Biochemist: The target is an XRE family transcriptional regulator from Brevundimonas: MNSDREQEGAVGNVTGAQLRAARGLLNMSVSDLSERTGLAINTIRKAEKTNGPAEVTTASARLLVTTLESAGVLFIAADRHGAGVRLESPDQEPLRRRRDKPSA

The starting nanobody, numbered sequentially along its chain, is: QVQLQESGGGLVQPGGSLRLSCAASGFTGDVLNSSWVRQAPGEGREWVSRISGDGAFIYYADSVKGRFTIARDNVKNTLYLLMDSLKSDDTAVYYCARRVRTNFFYGLNYYWGQGTQVTVSS

Computed backbone of the complex, before any changes:
């Protein structure tokens, strides 16, 4: 059985810039993220307002980060390079917006 | 001990079908998503498909769209890949992977199975 430790925990250190970038990679609106997390739109907008640490409770950060990770986002802590995000899969097609339903 | 065990691989002719299974046991963390990843000889890993823990996000590589279907059975804790219309290019070792958060401050892990060989050859 193989395992990889992918990242140290992202939740307490997530930045608004990372959240905005993650939504961009997924083509996910604030409204889509609100629906999926149960957080109010204004809570998400506040979290994304600055490039620094997101201005949200730990519980809200948890919901945001976990939802974006489940959709295929990797959160990358700063090291010799700045903090960032990337897709788990290299050729992932962006998600459609809430009103654009995929073909069955 | 956590385990992922793939099964269902084999030798099949082009145009044929296979169903891969991945049985999971021993996991205690939150499952963020589960994936099928394949690796052909001398090549890097290719994410074939992924499904989120709640089923809300499903991804397929362009090379398999319309031919492969990912599915989960949460009661049996088993991940499936239904493969139809197989081509020689689908020949690879297929791994299941599970992305799990075990500790909110420290722990986001990928777990990998041993792999099952799929060979598509006439």

Structural biologist: Every structure and every change in binding we discuss is a computed prediction, not a measurement.

Biochemist: The first step is A56S, in the binder's CDR2, where the alanine only grazes target R36. Does it bring about stronger binding than the starting design?

Structural biologist: No, predicted binding is about the same. The serine hydrogen-bonds to target R36, and binder F105 comes to rest against target T58. The new bond may only repay the cost of displacing water. The starting sequence remains our working design.

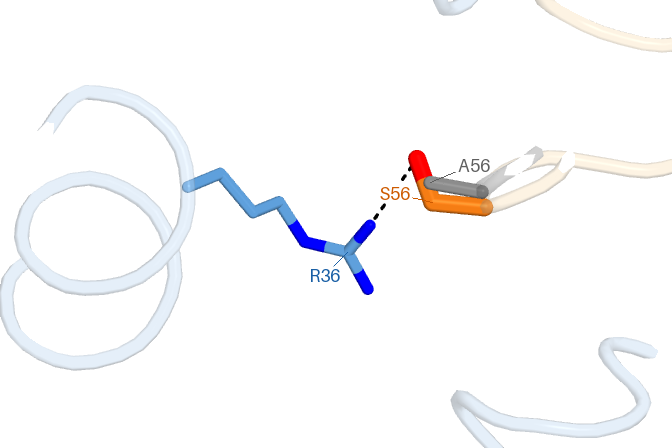
A56S beside target R36, with the old side chain in gray, the new one in orange and the target in blue. These views use one predicted model apiece and draw its polar contacts as dashes; the text counts only contacts that most of the models share.

Biochemist: Next is R50Q+Y59N+Y106S. In CDR2, R50 forms a salt bridge with target E88 and hydrogen bonds with S89 and Q92, while Y59 lies against that same Q92. In CDR3, Y106 skims target E8 and G9. True or false: this variant would outperform the working design.

Structural biologist: False, it is predicted to underperform, and it cannot be placed reliably on the target. Losing the charge pair with E88 is a plausible cause, though the three substitutions cannot be separated here.

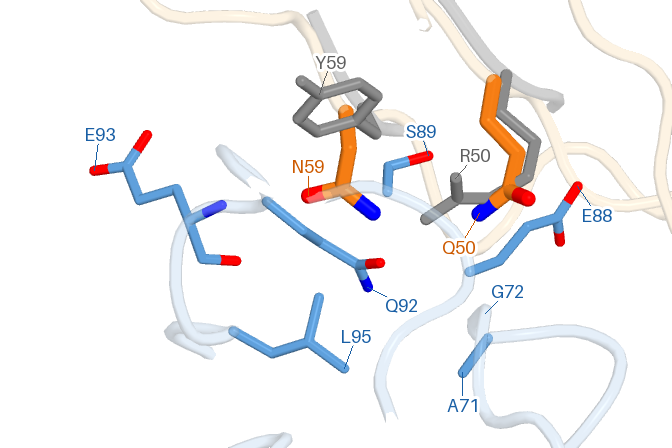
R50Q and Y59N, with target residues including E88, S89 and Q92.

Biochemist: Consider L32I+Y106F+L108V. L32, in CDR1, leans on target E69, Y106 sits at the fringe, and L108, in CDR3, shares a backbone hydrogen bond with target E6. Is binding up, down or flat?

Structural biologist: Flat, in the prediction, so nothing is kept. I32 still meets target E69, while F106 brushes target A10. V108 lacks the backbone bond and only grazes E69, and binder Y110 and Y111 lose their packing against target E6 and S3. Those contacts near the target's N-terminus may contribute little in this design.

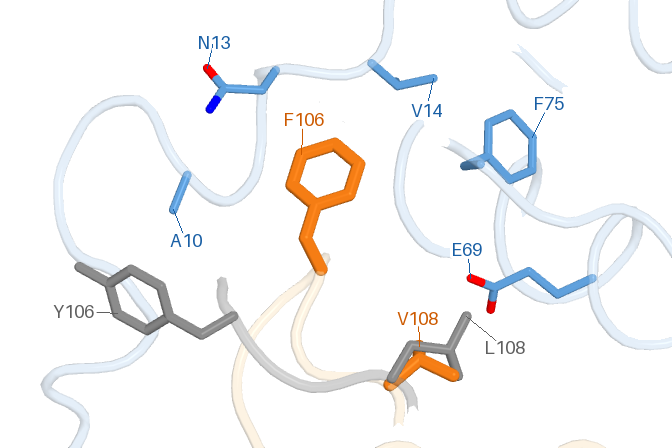
L108V and Y106F, with the old binder laid onto the new pose, near target A10, V14 and E69.

Biochemist: S35, in CDR1, is just within reach of target E88. Does S35R make the binder stickier?

Structural biologist: No, it is modelled as less sticky, with no dependable binding geometry. A positive charge near a glutamate sounds attractive, but binder R50 and R99 already pair with E88. Another long cation may crowd and repel them.

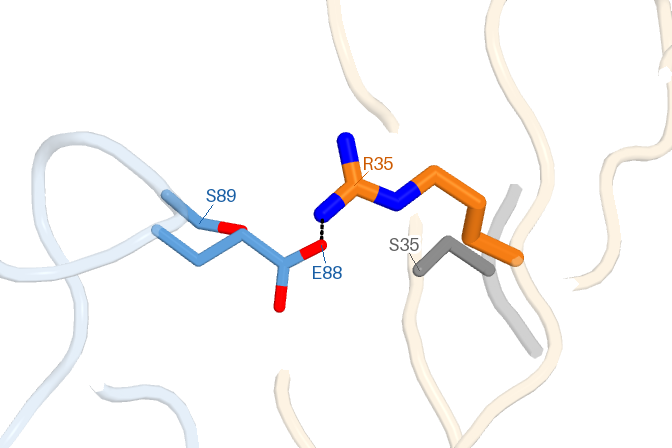
S35R near target E88 and S89.

Biochemist: Now R99G+Y106A. Besides its salt bridge with target E88, R99 in CDR3 lies against target E69 and hydrogen-bonds to the backbone of E69 and V73. Y106 makes only glancing contact. Does binding strengthen?

Structural biologist: No, predicted binding weakens, and the new contacts are too uncertain to describe. I suspect R99G, since glycine supplies neither the charge nor the hydrogen-bonding side chain, but Y106A could contribute.

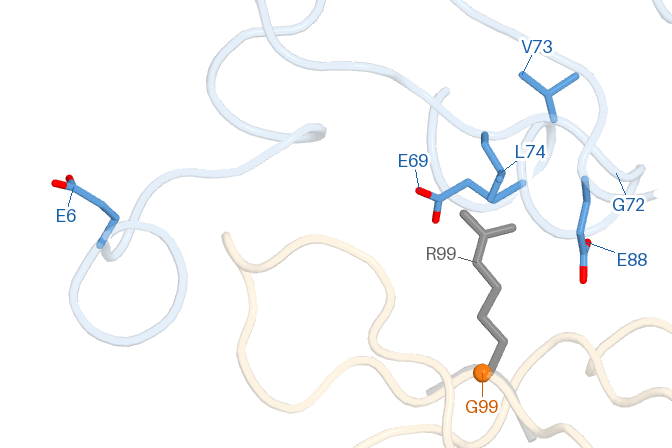
R99G, with target residues including E69, V73 and E88.

Biochemist: Y59M replaces just the CDR2 ring that rests on target Q92. True or false: it would beat the working design.

Structural biologist: False, it is expected to bind less well, and no trustworthy arrangement emerges. Methionine is hydrophobic but flexible, so the position may need tyrosine's flat ring, its hydroxyl or both.

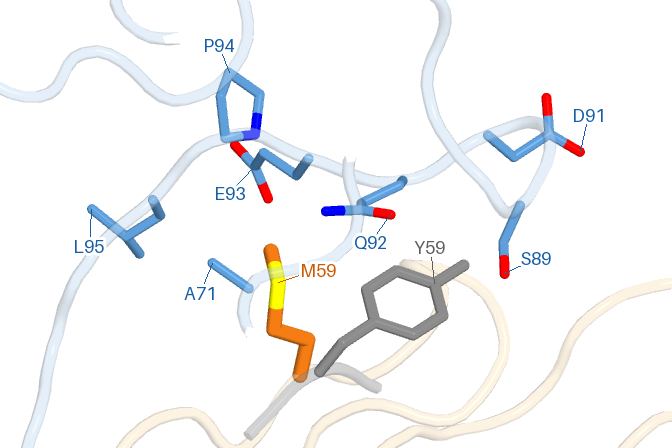
Y59M, with target residues including A71, D91 and Q92.

Biochemist: R50Y+Y59L+L108N changes the arginine paired with target E88, the tyrosine on target Q92 and the leucine whose backbone bonds to target E6. Up, down or flat?

Structural biologist: Far down, by the prediction, with no settled placement on the target. The likely trouble is that CDR2 gives up both the charge at 50 and the ring at 59. The share due to L108N is unknown.

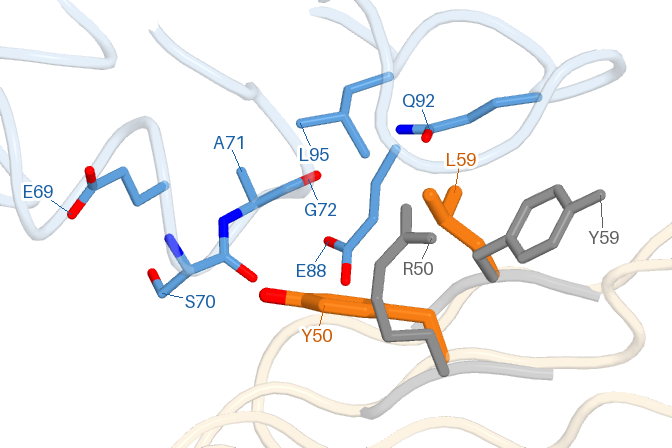
R50Y and Y59L laid onto the earlier design's pose, near target A71, E88 and Q92.

Biochemist: R99W puts tryptophan where arginine reaches target E88 and the backbone of E69 and V73. Is the binder stickier?

Structural biologist: No, it is predicted to be much less sticky, and its position is unresolved. Tryptophan is large but uncharged, with fewer hydrogen-bond donors. Together with the glycine variant, this suggests that the site needs arginine's charge and polar reach, which bulk cannot replace.

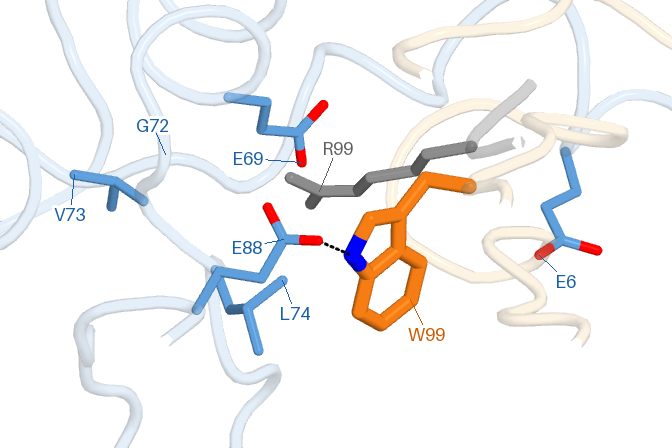
R99W among target residues including E69, V73 and E88.

Biochemist: Take S52T+F104I+Y106F. S52, in CDR2, sits against target S70. F104, in CDR3, lies on target V11 and R62, and Y106 is peripheral. Does stronger binding result?

Structural biologist: No, computed binding is weaker, with no reliable picture of the complex. Threonine's extra methyl may crowd a close contact, or isoleucine may cover V11 and R62 less well than a ring does. This step cannot distinguish them.

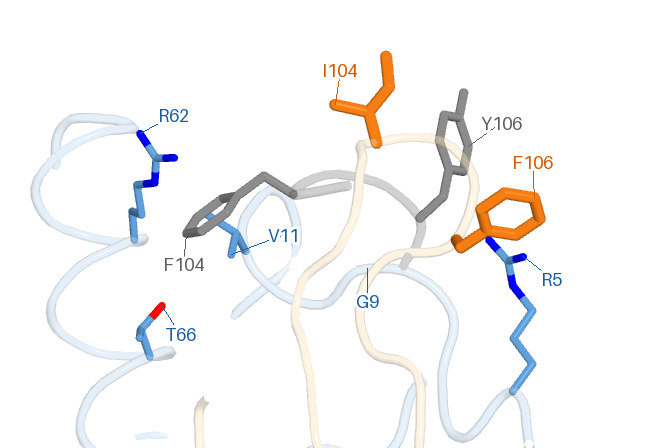
Y106F and F104I laid onto the earlier design's pose, near target G9, V11 and R62.

Biochemist: In L32I+L108I+N109D, the two leucines being replaced contact target E69 and the E6 backbone, respectively, while N109 in CDR3 hardly reaches target D4 and R5. True or false: the variant would outperform the working design.

Structural biologist: False, the two are predicted to tie. I32 keeps target E69, I108 bonds to the backbone of target E8, and D109 forms a salt bridge with target R5. Binder Y59 gains a bond to target A71, but binder R99 loses its backbone bond and packing with E69, and binder F57 leaves target M28. Gains and losses may cancel, and we keep the starting sequence.

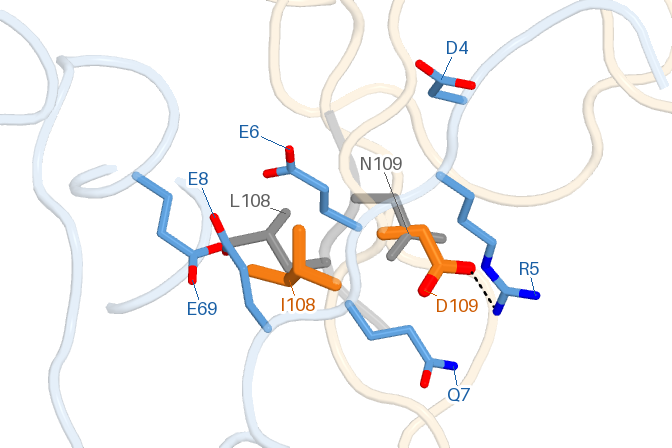
L108I and N109D, with target residues including R5, E6 and E8.

Biochemist: S35K places lysine where the CDR1 serine grazes target E88. Does that make the binder stickier?

Structural biologist: No, less sticky in the model, with no well-defined fit. Lysine and arginine both do worse than serine, which suggests that a long, positive side chain is poorly accommodated here.

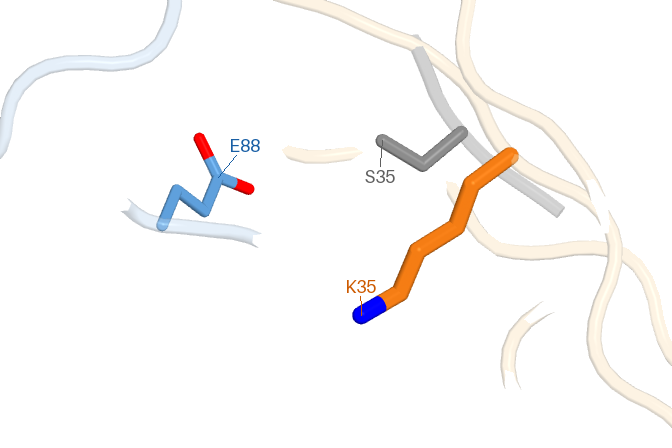
S35K beside target E88.

Biochemist: Y106L changes only the CDR3 tyrosine that skims target E8 and G9. Does it bring about stronger binding?

Structural biologist: Yes, stronger binding is predicted, and Y106L enters the working design. The leucine merely brushes target E6 and A10, so its own contacts don't explain the gain. Elsewhere, binder Y59 settles against target A71 and bonds to its backbone, while binder F57 loses target M28 and binder R99 loosens from target E69. Perhaps leucine lets the loop sit differently.

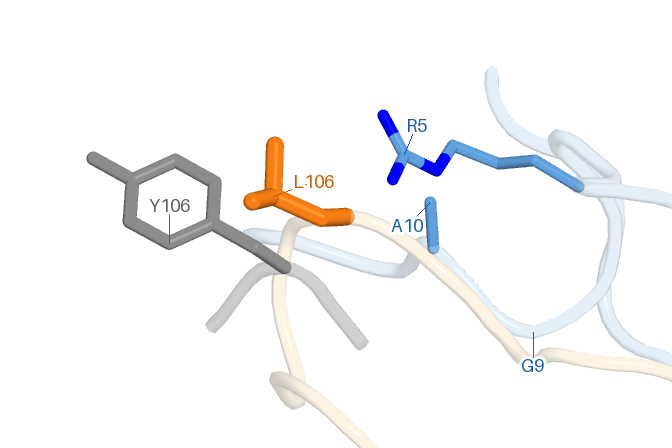
Y106L near target R5, G9 and A10.

Biochemist: On that background comes F105L+L108T, both in CDR3. F105 now rests on target G12, while L108 lies against target G9 and makes backbone hydrogen bonds with E6 and E8. True or false: this would outperform the working design.

Structural biologist: True, according to the prediction, and both substitutions are carried forward. L105 only grazes target A10, but T108 hydrogen-bonds to target E8 through both backbone and side chain. The binder shifts, its L32 gains a backbone bond to target S70, and its F57 and R99 regain target M28 and the E69 backbone. A small hydroxyl-bearing residue plausibly suits the acidic E8, although neither substitution is isolated.

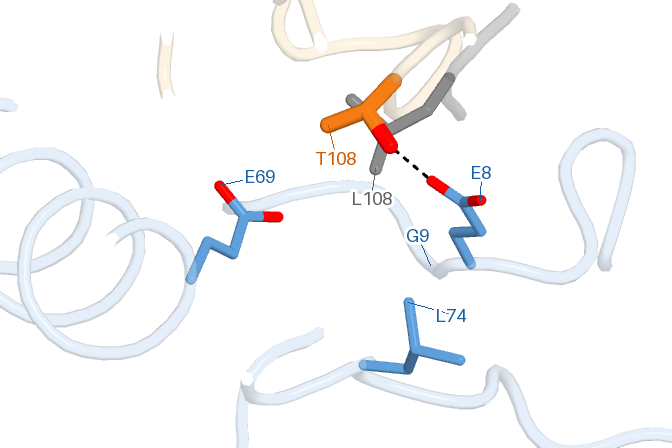
L108T with target E8, G9, E69 and L74.

Biochemist: Now L32I alone. This CDR1 leucine presses on target E69 and has that backbone bond to S70. Up, down or flat?

Structural biologist: Down, as computed. I32 retains E69 but lacks the S70 bond. The binder moves, its F104 leaves target R62, and its T108 loses a hydrogen bond to target E8. Isoleucine branches closer to the backbone, which may disturb this arrangement even though the earlier combinations tolerate it.

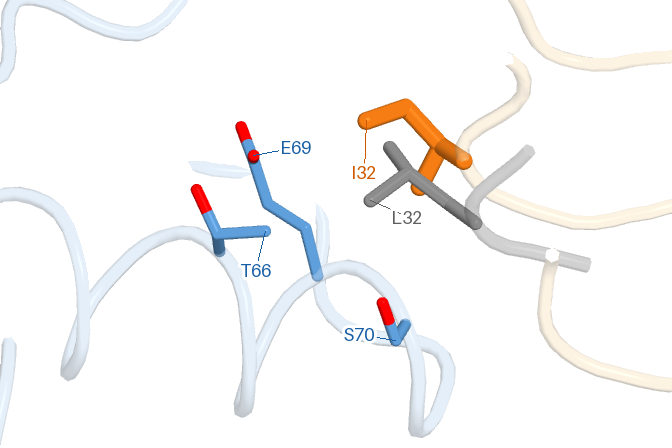
L32I beside target T66, E69 and S70.

Biochemist: L32I+F104G+G107S changes that leucine and two CDR3 residues. F104 covers target V11 and R62 and bonds to the V11 backbone, while G107 lightly meets target E8 and G9. Is this stickier?

Structural biologist: No, it is predicted to be far less sticky. I32 still touches target E69, but neither G104 nor S107 holds a lasting contact. The binder shifts, and its R101 gains a hydrogen bond to target T66 as T108 loses one to E8. The drop exceeds that for L32I alone, probably because the ring at 104 is gone, though G107S may also restrict the loop.

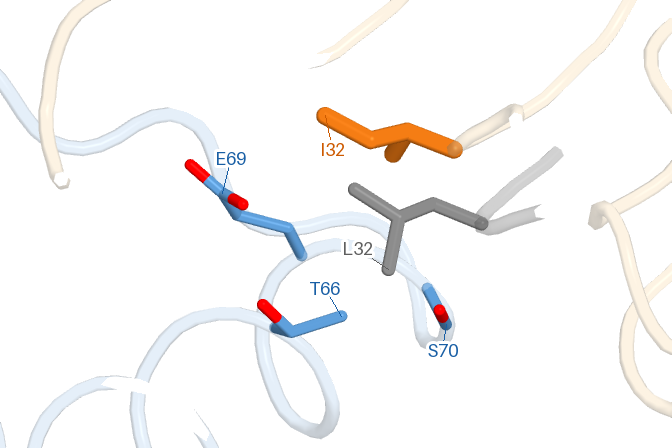
The L32I substitution of this variant, with target T66, E69 and S70.

Biochemist: What about R50Y by itself? The CDR2 arginine still pairs with target E88 and hydrogen-bonds to S89 and Q92. Does binding strengthen?

Structural biologist: No, predicted binding weakens greatly, and no credible placement remains. This isolates position 50. A neutral, rigid ring apparently cannot stand in for a charged group that serves several polar partners at once.

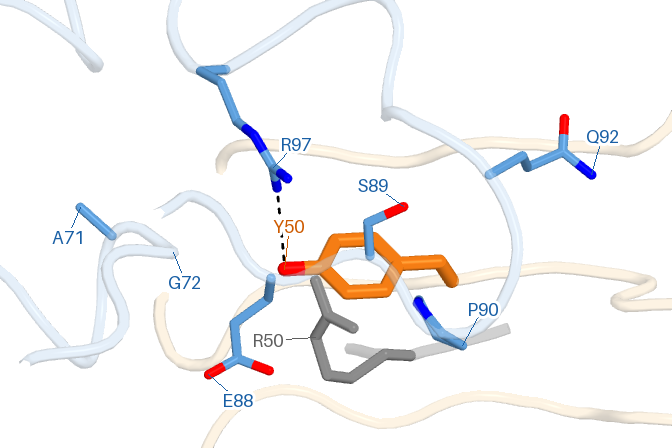
R50Y, with target residues including E88, S89 and Q92.

Biochemist: Next is V31I+A56G+N109E. V31 in CDR1 and N109 in CDR3 have no persistent contact, and A56 in CDR2 grazes target R36. True or false: this would outperform the working design.

Structural biologist: True, it is expected to bind better, and all three are kept. The backbone of G56 hydrogen-bonds to R36, while I31 and E109 find no steady partner. The binder shifts so that its L32 and F104 reach target T66 and its R101 meets target V11. Glycine's flexibility may help CDR2 settle, but the other substitutions could act indirectly, so the credit belongs to the set.

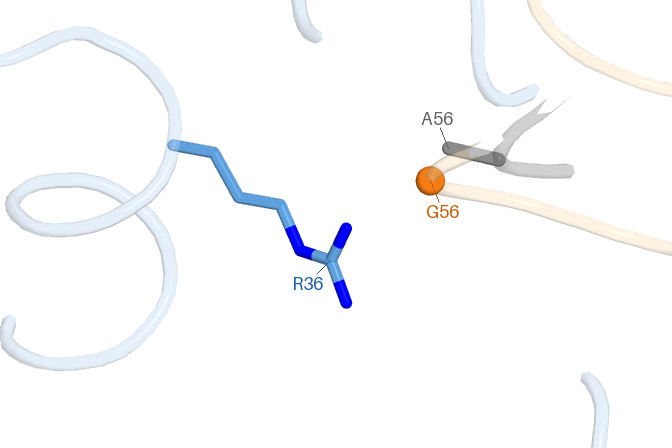
A56G beside target R36.

Biochemist: Binder L32 now lies against both target T66 and E69. With L32I on this background, is binding up, down or flat?

Structural biologist: Down, in the model. I32 keeps E69 but misses T66. As the binder shifts, its N33 loses a bond to the target S70 backbone, its R99 a salt bridge with target E8, and its R101 the contact with target V11. Leucine's shape seems to fit this helix surface better.

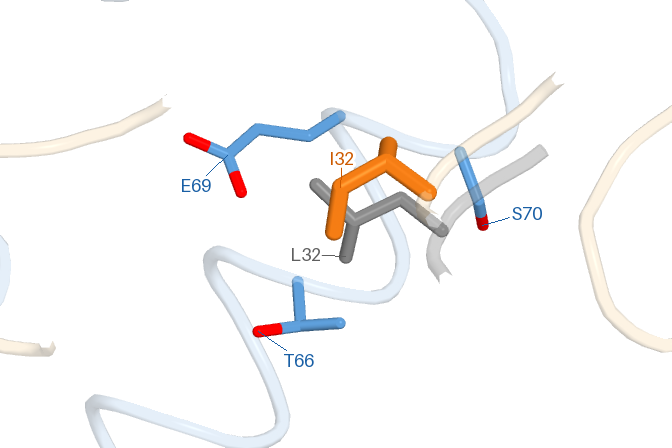
L32I with target T66, E69 and S70.

Biochemist: Consider L32I+L105F+T108I. L32 spans target T66 and E69, L105 brushes target A10, and T108 nestles against target E8 with a hydrogen bond. Does this make the binder stickier?

Structural biologist: No, it is predicted to be much less sticky. I32 holds only E69, F105 has no stable contact, and I108 loses E8 and just grazes E69. Binder N33 loses its bonds to the backbone of target E69 and S70, and binder F104 its bond to target V11. The fall is larger than with L32I alone, so the CDR3 substitutions appear to add harm, plausibly through removal of threonine's hydroxyl.

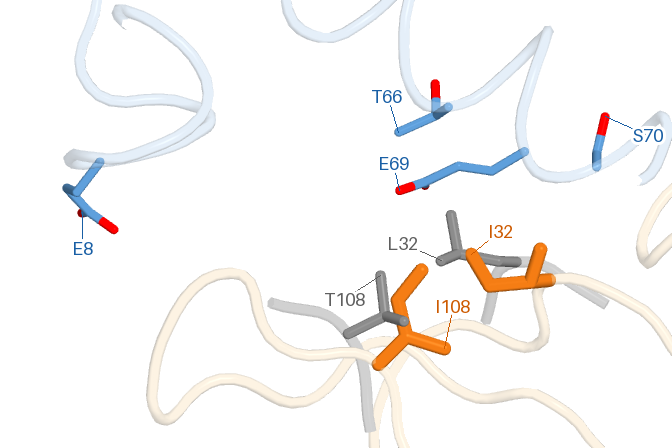
L32I and T108I with target E8, T66, E69 and S70.

Biochemist: Which design comes out best overall?

Structural biologist: The one carrying V31I+A56G+F105L+Y106L+L108T+N109E. It is predicted to bind far better than the start, with moderate confidence in the modelled interface. Its sequence is: QVQLQESGGGLVQPGGSLRLSCAASGFTGDILNSSWVRQAPGEGREWVSRISGDGGFIYYADSVKGRFTIARDNVKNTLYLLMDSLKSDDTAVYYCARRVRTNFLLGTEYYWGQGTQVTVSS

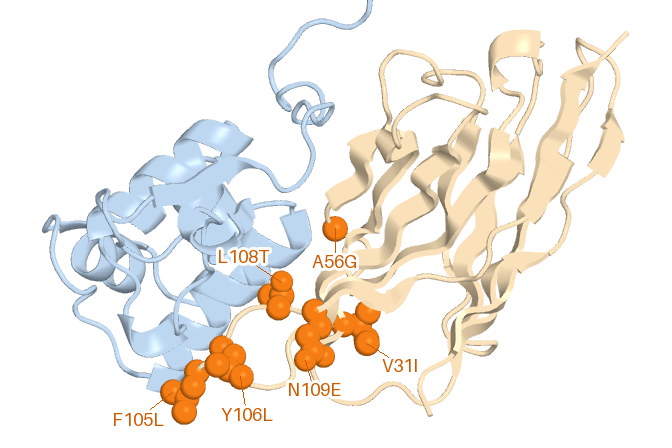
The whole final complex, with the target in pale blue, the binder in pale orange and the side chains that differ from the start as orange spheres.

Biochemist: So what does this target want from a binder?

Structural biologist: The predictions favor well-placed arginines facing its glutamates. Binder R50 pairs with target E88, and binder R99 reaches target E8, E69 and E88. Replacing either with an aromatic residue is very costly. Binder N33 and Y110 add hydrogen bonds to E88, and binder R101 pairs with E69, though no step tests those three.

Around that polar core, the predictions favor particular shapes: leucine at 32 against target T66 and E69, tyrosine at 59 against target D91 and Q92, and probably phenylalanine at 104 across target V11, R62 and T66. Binder F57, also untested, covers target M28, R36, T67 and A71. Leucine is preferred to tyrosine at 106. Threonine at 108 for target E8 and glycine at 56 for target R36 look useful, though both arrive with other substitutions.

The predictions argue against long positive side chains at 35, methionine at 59, isoleucine at 32 in the improved designs, and giving up a central arginine. They also caution against counting on an added hydrogen bond or salt bridge at the rim, which can leave predicted binding unchanged.